The target is an Asp23/Gls24 family envelope stress response protein from Nocardiopsaceae, possibly a single domain of it.

Target sequence: MAAADGDPGEVARRLVREAERFPDVVELSSGGFGTLTTPVPGGRVLGVAVRDDSVEVGVVVRFGRPLPEIAAELRRGLTPVAGGRTVHVSVEDVVAGLRDGARTGG

Starting nanobody, numbered sequentially along the chain: EVQLAESGGGLVEPGGSLRLSCAASGRPVSEVIMGWGRQAPGKQRELVATITRRGTTLYVDSVKGRFTISRDNAKNTVYLQMNSLKPEDTAVYYCNAFETSGSGKNTESWGQGTQVTVSS

The predicted pose of the binder on its target:
Amino acid sequence: MAAADGDPGEVARRLVREAERFPDVVELSSGGFGTLTTPVPGGRVLGVAVRDDSVEVGVVVRFGRPLPEIAAELRRGLTPVAGGRTVHVSVEDVVAGLRDGARTGG
Amino acid sequence: EVQLAESGGGLVEPGGSLRLSCAASGRPVSEVIMGWGRQAPGKQRELVATITRRGTTLYVDSVKGRFTISRDNAKNTVYLQMNSLKPEDTAVYYCNAFETSGSGKNTESWGQGTQVTVSS
Repeated sequence: MAAADGDPGEVARRLVREAERFPDVVELSSGGFGTLTTPVPGGRVLGVAVRDDSVEVGVVVRFGRPLPEIAAELRRGLTPVAGGRTVHVSVEDVVAGLRDGARTGG
Repeated sequence: EVQLAESGGGLVEPGGSLRLSCAASGRPVSEVIMGWGRQAPGKQRELVATITRRGTTLYVDSVKGRFTISRDNAKNTVYLQMNSLKPEDTAVYYCNAFETSGSGKNTESWGQGTQVTVSS
């Protein structure tokens, strides 16, 4: 059965779940024009556009680490669940990191 | 594809101020994530400040309250206002652009740098 690897909706849902595990990722993003989405019955999976041989995953990340490093780590970590597709990571926005180390004790 | 040219560096006394400019071409500065990094002698380049496409400004802790990043979309230029300068701020300052595109690649560009020296 190859339905899971060929089902864009399932691939999209897995990519979202896996991306959300990364500490740098605050949320998935559909992009400035809302185009990074995958249609599914009853709606859309936001943040992932699944194509025949590639996927694009849009993310909002925390400020702090170099963006190319974050993107490369995401690409590497998402590839095993992309159903044989090339993964492209689009960093759509950057937001403030939450607490600094100086306030962790409080 | 973004081309960046910094200016405004120089020698300044501790407590002084400088304003750096970064003229960009190739892409509107409002469509990319712009920022400033710096590299002190013998150290790795570090990010200092970022301005997002939406205009949100973000800073590393060591410069918060002293540095302000801004942009002028009409001039396609990004600025770094540096106040209350300390000797520890001495570095080559580089303008940075991070572009993520529908072509599926992330591209980072750096300018040639402008020297800032904070010394008595």

All structures and binding effects described here are computed predictions, untested by experiment.

The first mutant combines Y59R in CDR2 with E108K in CDR3 and is expected to be a much weaker binder than the starting design, which remains the template. Originally, Y59 only grazes the target's F63, while E108 rests against its P68. The mutant cannot be placed reliably on the target, so we cannot tell which new positive charge is responsible.

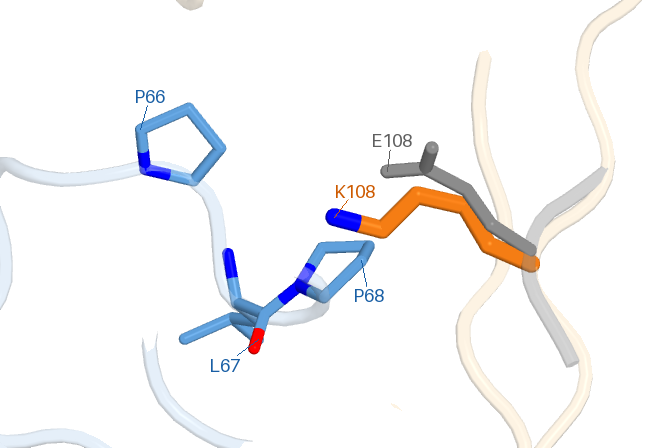
E108K near target P66, L67 and P68, with the mutant laid onto the earlier pose; in close-ups the old side chain is gray, the new one orange and the target's residues blue. In every panel, a dashed line is a polar contact in that particular model; the text goes by what most predictions agree on, which may be fewer bonds.

Pairing G104D with E108D in CDR3 is predicted to be highly advantageous, and this mutant becomes the template. D108 keeps the contact with target P68, while position 104 gives up a glancing touch on target H88. The interesting change is next door: the binder's K105 now forms a salt bridge with target E56 and hydrogen-bonds to target S90, although the binder's T100 loses its packing against S90. The edits may help by repositioning the loop, but neither can be credited separately.

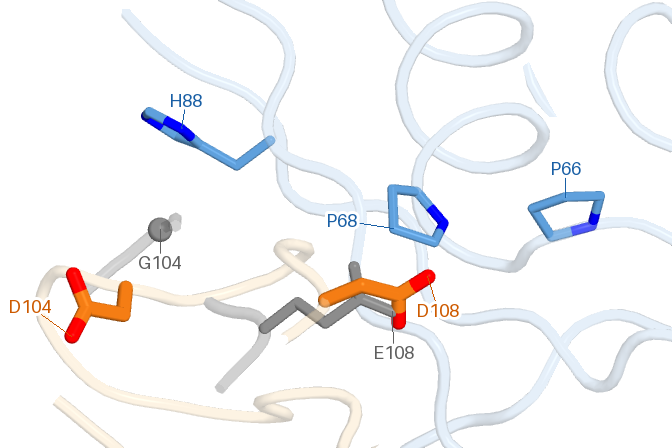
E108D and G104D, with target P66, P68 and H88.

F98Y, alone in CDR3, is predicted to be severely damaging. Both rings sit against the target's hydrophobic L67, P68 and V91, so the contacts do not explain the result. The added hydroxyl may be awkward to accommodate in this pose. The template keeps F98.

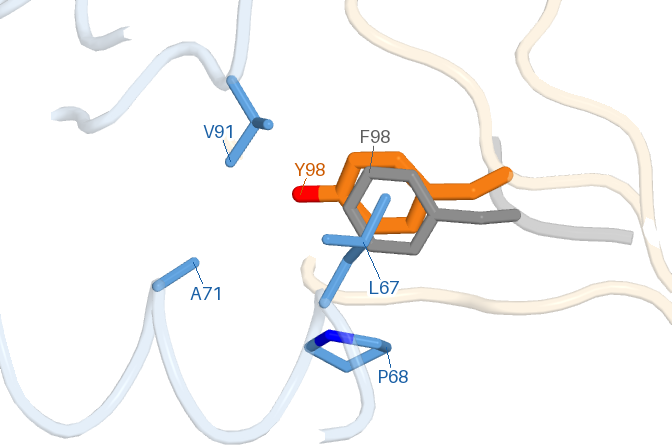
F98Y among target L67, P68, A71 and V91.

With I33L in CDR1 and N106Y in CDR3, the nanobody is expected to be a far weaker binder. In the template, I33 leans on target L67, and N106 touches target A71 while hydrogen-bonding to the backbone of V89 in a target strand. The mutant has no dependable pose. Tyrosine may be too bulky to replace that small amide, though the altered branching at 33 could also matter.

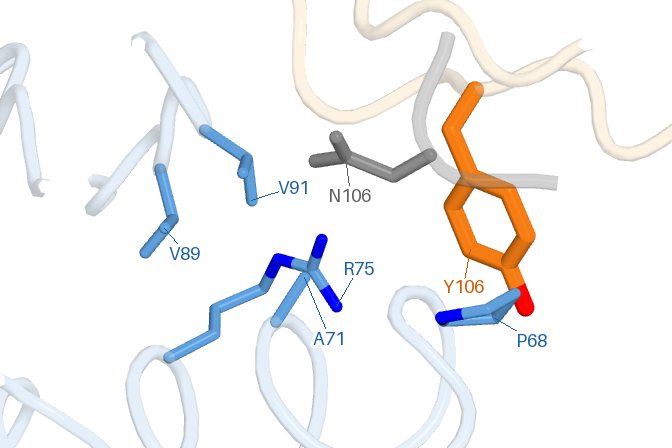
N106Y, with target P68, A71, R75, V89 and V91.

Y59F together with T100V is predicted to be damaging. F59 brushes target F63 just as the tyrosine does. V100 looks better engaged than the threonine, making a backbone-to-backbone hydrogen bond with target V91 and touching target E92. However, the binder's K105 lets go of target E56 and S90, which may outweigh the local gain.

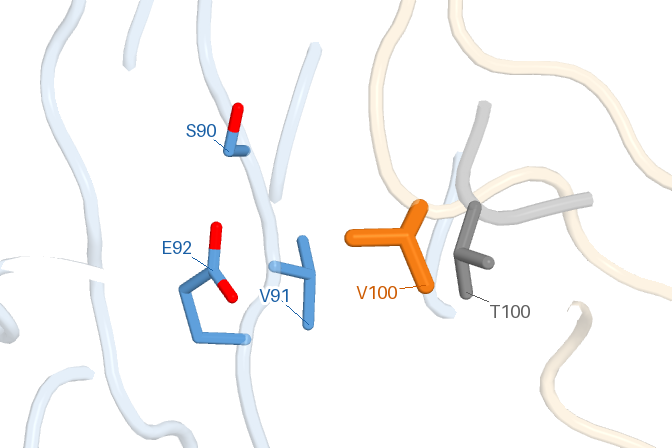
T100V beside target S90, V91 and E92.

A much weaker binder is expected from L58G plus D108N. The template's L58, in CDR2, covers a hydrophobic patch of target F63, V94, V95 and A96, and D108 lies against target P68. Glycine removes the side chain from that patch and asparagine removes a charge. Either could matter, as the model finds no convincing placement.

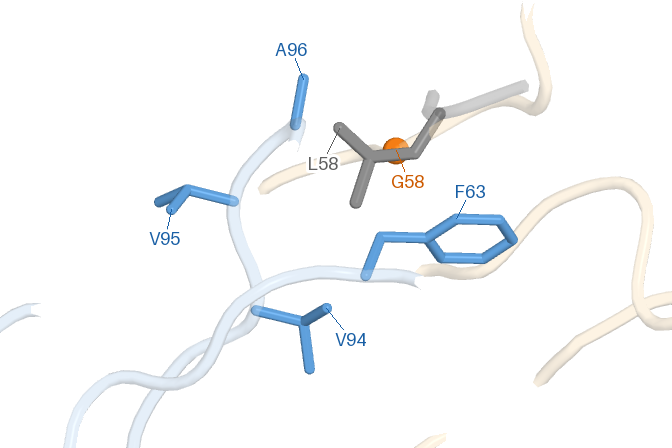
L58G at the patch formed by target F63, V94, V95 and A96.

The CDR3 triple mutant F98Y, K105F and D108A is also predicted to be strongly damaging. Its position on the target is uncertain, but phenylalanine cannot reproduce the lysine's salt bridge with target E56, and alanine offers less surface to target P68. Since F98Y is already costly alone on this template, the separate effects of the other edits remain unknown.

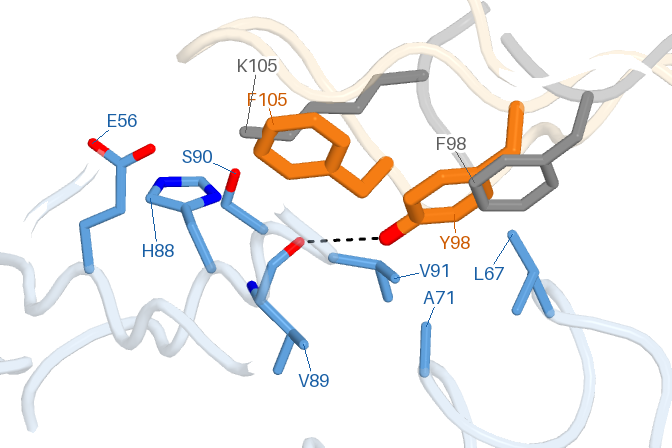
F98Y and K105F, with target E56, L67, A71, H88, V89, S90 and V91.

Combining K105S with D108E is expected to give a far weaker binder. E108, the starting residue restored, still meets target P68. The short, neutral S105 loses the bonds to target E56 and S90 and only skims target V89. That loss is the visible explanation, although the reversion at 108 may contribute.

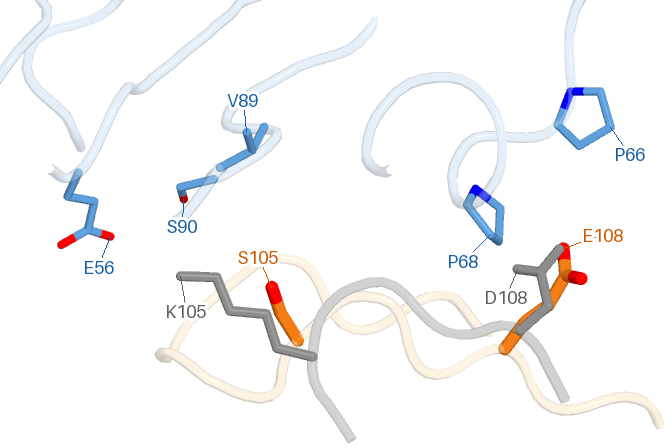
K105S and D108E, with target E56, P66, P68, V89 and S90.

For I33L with N106M, the prediction is heavily damaging, and no reliable complex emerges. Methionine lacks the amide that suits N106 to hydrogen bonding at the target's V89 backbone. Yet I33L is shared with the earlier N106Y mutant, so disturbed packing against target L67 could explain both results.

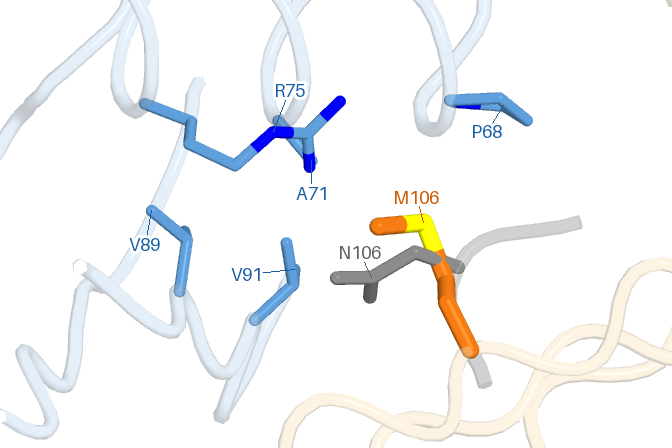
N106M near target P68, A71, R75, V89 and V91.

The mutant carrying R54M, L58I and K105Y is expected to be a much weaker binder. It removes the positive charges that pair R54 in CDR2 with target D93 and K105 with target E56, and it changes the shape of the side chain over the target's F63 patch. Without a trustworthy pose, these effects cannot be separated.

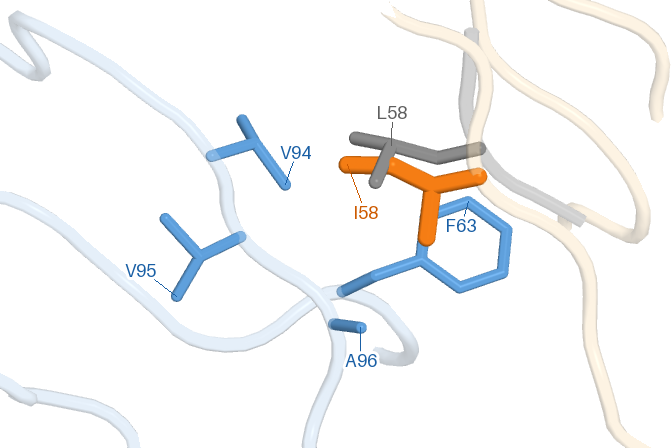
L58I, with target F63, V94, V95 and A96.

T100S by itself is predicted to be damaging. The threonine makes only light contact with target V91, whereas S100 nestles against it, hydrogen-bonds to its backbone, and uses its own backbone to bond with target S90. As with T100V, though, the binder's K105 loses E56 and S90. In this pose, a closer fit at 100 seems to come at the lysine's expense.

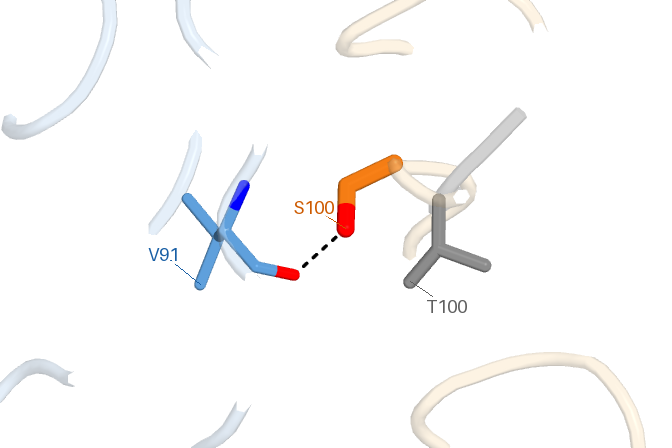
T100S next to target V91.

Making R54S, F98I and N106H together is predicted to be very damaging. The template uses these positions for the salt bridge to target D93, the ring against target L67, P68 and V91, and the hydrogen bond to the target's V89 backbone. The mutant's placement is unresolved, and with so much altered no single edit can be blamed.

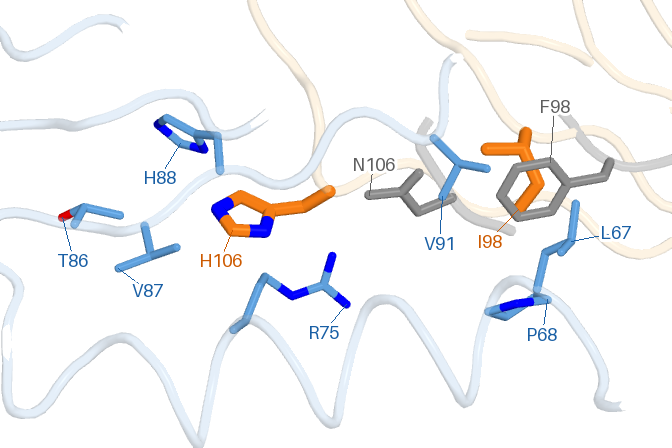
F98I and N106H, with target L67, P68, R75, T86, V87, H88 and V91.

The single edit K105Q is expected to make a weaker binder. Glutamine is long and polar but uncharged, and it leaves target E56 and S90 for a faint contact with target R75. The binder's T100 settles against target V91, apparently too little compensation for the lost salt bridge.

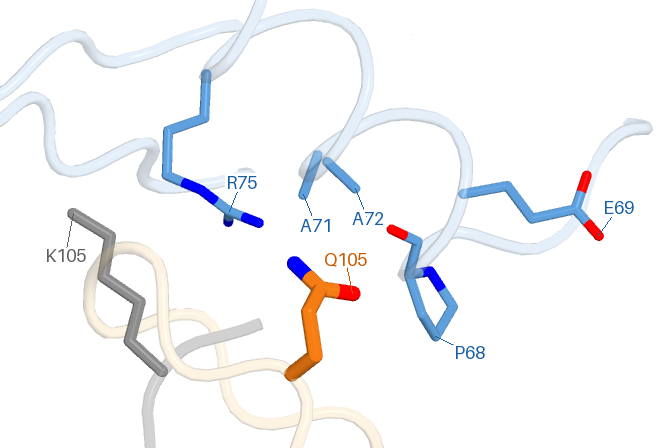
K105Q near target P68, E69, A71, A72 and R75, with the old binder laid onto the new pose.

K105Y alone is predicted to be severely damaging. The tyrosine does find partners, hydrogen-bonding to target H88 and lying against H88 and V89, but these evidently do not replace the lysine's bonds to target E56 and S90. This edit could by itself account for the result of the earlier triple mutant containing it.

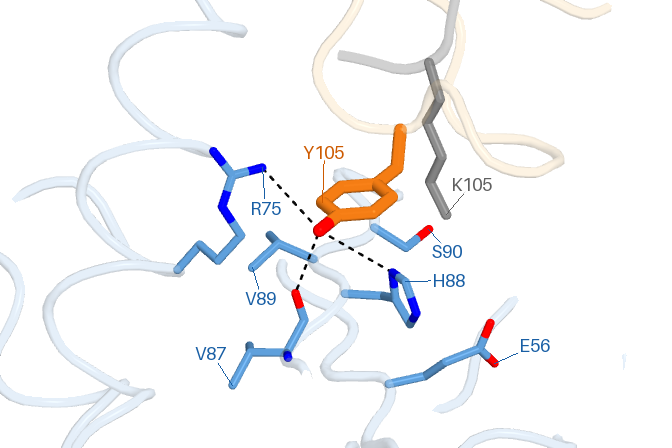
K105Y, with target E56, R75, V87, H88, V89 and S90.

With K105H, too, a far weaker binder is expected. Histidine is shorter than lysine and mostly neutral, and here it holds no lasting contact with the target. Taken together, the substitutions at 105 suggest that this template relies on a long, positively charged side chain reaching target E56.

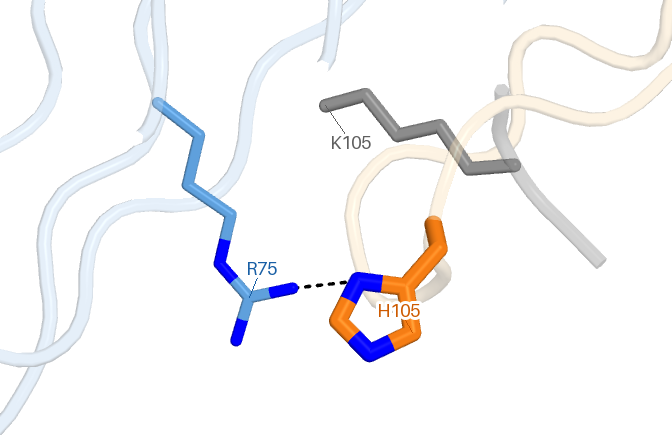
K105H and target R75, with the old binder laid onto the new pose.

Y59S paired with T107V is predicted to be damaging. Position 59 stays at the fringe of target F63, and position 107 in CDR3 loses a marginal touch on target P68. Such small contact changes explain little; the edits may instead affect how the nanobody supports its loops.

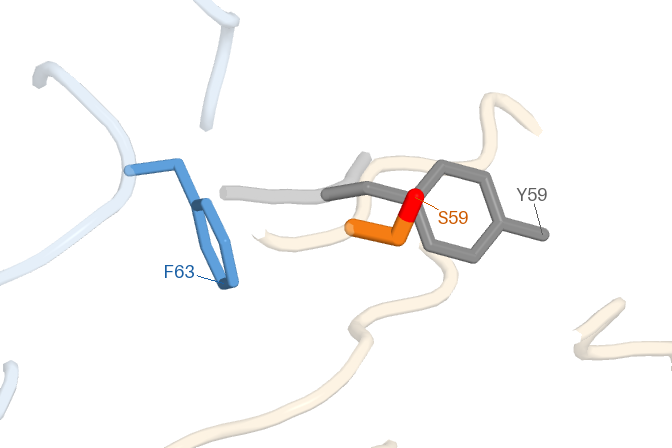
Y59S beside target F63.

In CDR2, R53G with L58R is expected to yield a much weaker binder. Glycine loses the hydrogen bond from R53 to the target's E92 backbone. R58 bonds to the backbone of target V94 and still touches V94 and V95, but gives up target F63 and A96. A charged group probably suits this hydrophobic patch poorly, though the loss at 53 may matter as much.

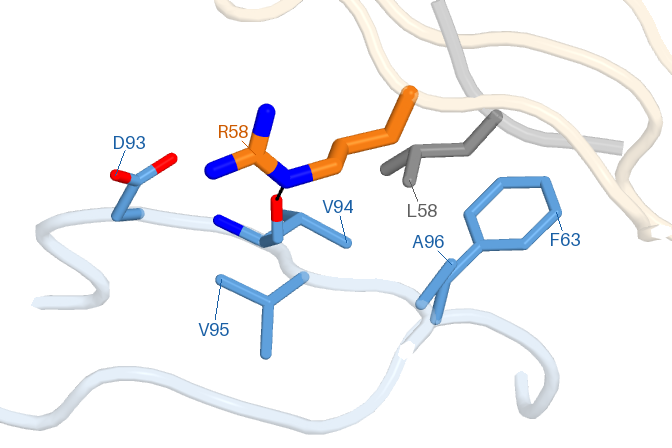
L58R, with target F63, D93, V94, V95 and A96.

The combination of L58A, F98Y and T100S is predicted to be advantageous and becomes the template. The pose shifts. A58 keeps target F63 and V95 while releasing V94 and A96, Y98 stays against target L67, P68 and V91, and S100 lightly touches the target from S90 to E92. Elsewhere, the binder's I33 gains target V91, and its T52 gains packing and a hydrogen bond with target D93. These gains accompany the loss of R53's bond to the target's E92 backbone and K105's bonds to target E56 and S90.

Both F98Y and T100S are unfavorable alone on the previous template, so their effects depend on context. Perhaps the smaller alanine lets the nanobody settle into a position that suits them, but L58A is never tested alone.

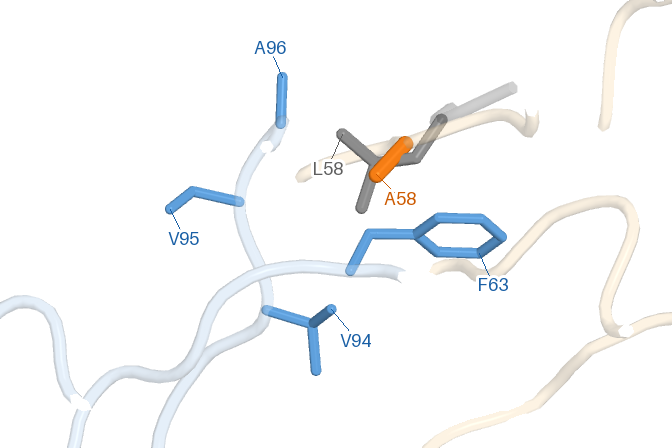
L58A against target F63, V94, V95 and A96.

Adding N106D in CDR3 is expected to give a stronger binder, and the edit is kept. Where the asparagine rests against target A71, the aspartate forms a salt bridge with R75 on the same helix. The binder's S100 also gains a hydrogen bond to the target's V89 backbone. Because the side chain hardly changes size, the new negative charge is the likely source of the benefit.

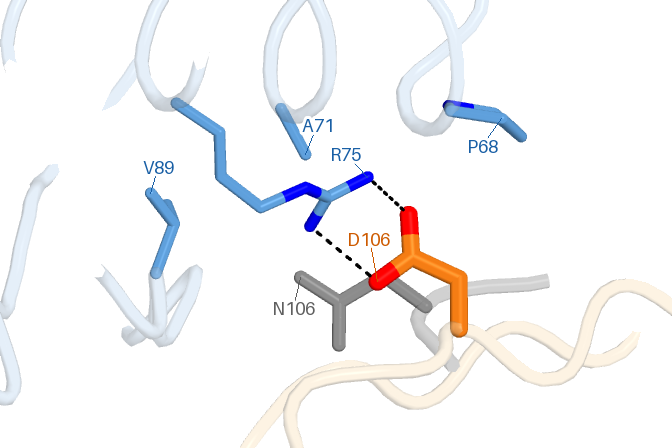
N106D, with target P68, A71, R75 and V89.

This mutant is the best design overall, carrying L58A, F98Y, T100S, G104D, N106D and E108D. It has a confidently modelled interface and is expected to be a much stronger binder than the starting nanobody.

Final sequence: EVQLAESGGGLVEPGGSLRLSCAASGRPVSEVIMGWGRQAPGKQRELVATITRRGTTAYVDSVKGRFTISRDNAKNTVYLQMNSLKPEDTAVYYCNAYESSGSDKDTDSWGQGTQVTVSS

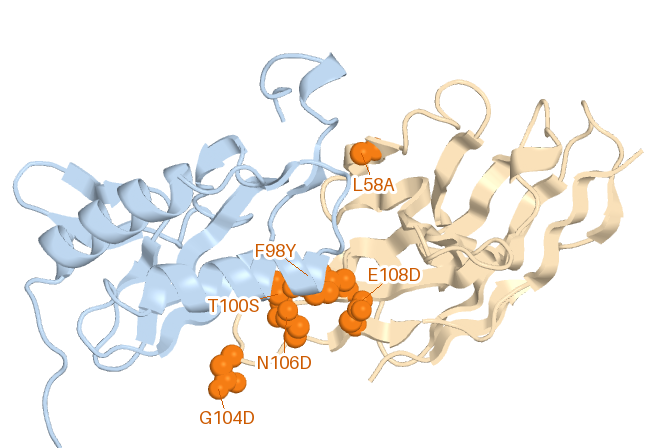
The whole final complex, with the target pale blue, the binder pale orange and side chains that differ from the start as orange spheres.

The predictions favor a binder that covers two hydrophobic areas of this target. Target L67, P68 and V91 take an aromatic ring at binder position 98, flanked by I33 and D108. Target F63, V94 and V95 are covered by the binder's L47, T50, T52, A58 and V60. Position 58 does best with a nonpolar side chain, leucine in the earlier pose and alanine in the final one, and the choice between phenylalanine and tyrosine at 98 likewise depends on its companions.

Around these areas, the models favor matched charges and small polar groups. The binder's D106 pairs with target R75 and its R53 with target E92, while its T52 and T56 hydrogen-bond to target D93. Along the target strand, the binder's S100 bonds to the V89 and V91 backbone, and the backbone of its S103 bonds to H88.

The predictions argue against replacing K105 while the pose depends on its salt bridge to target E56. Bulky residues at 106, leucine at 33, and glycine or arginine at 58 also appear only in mutants expected to bind more weakly, though always alongside other edits. Above all, the models favor judging an edit by the whole interface, since a new local contact can cost a more useful one nearby.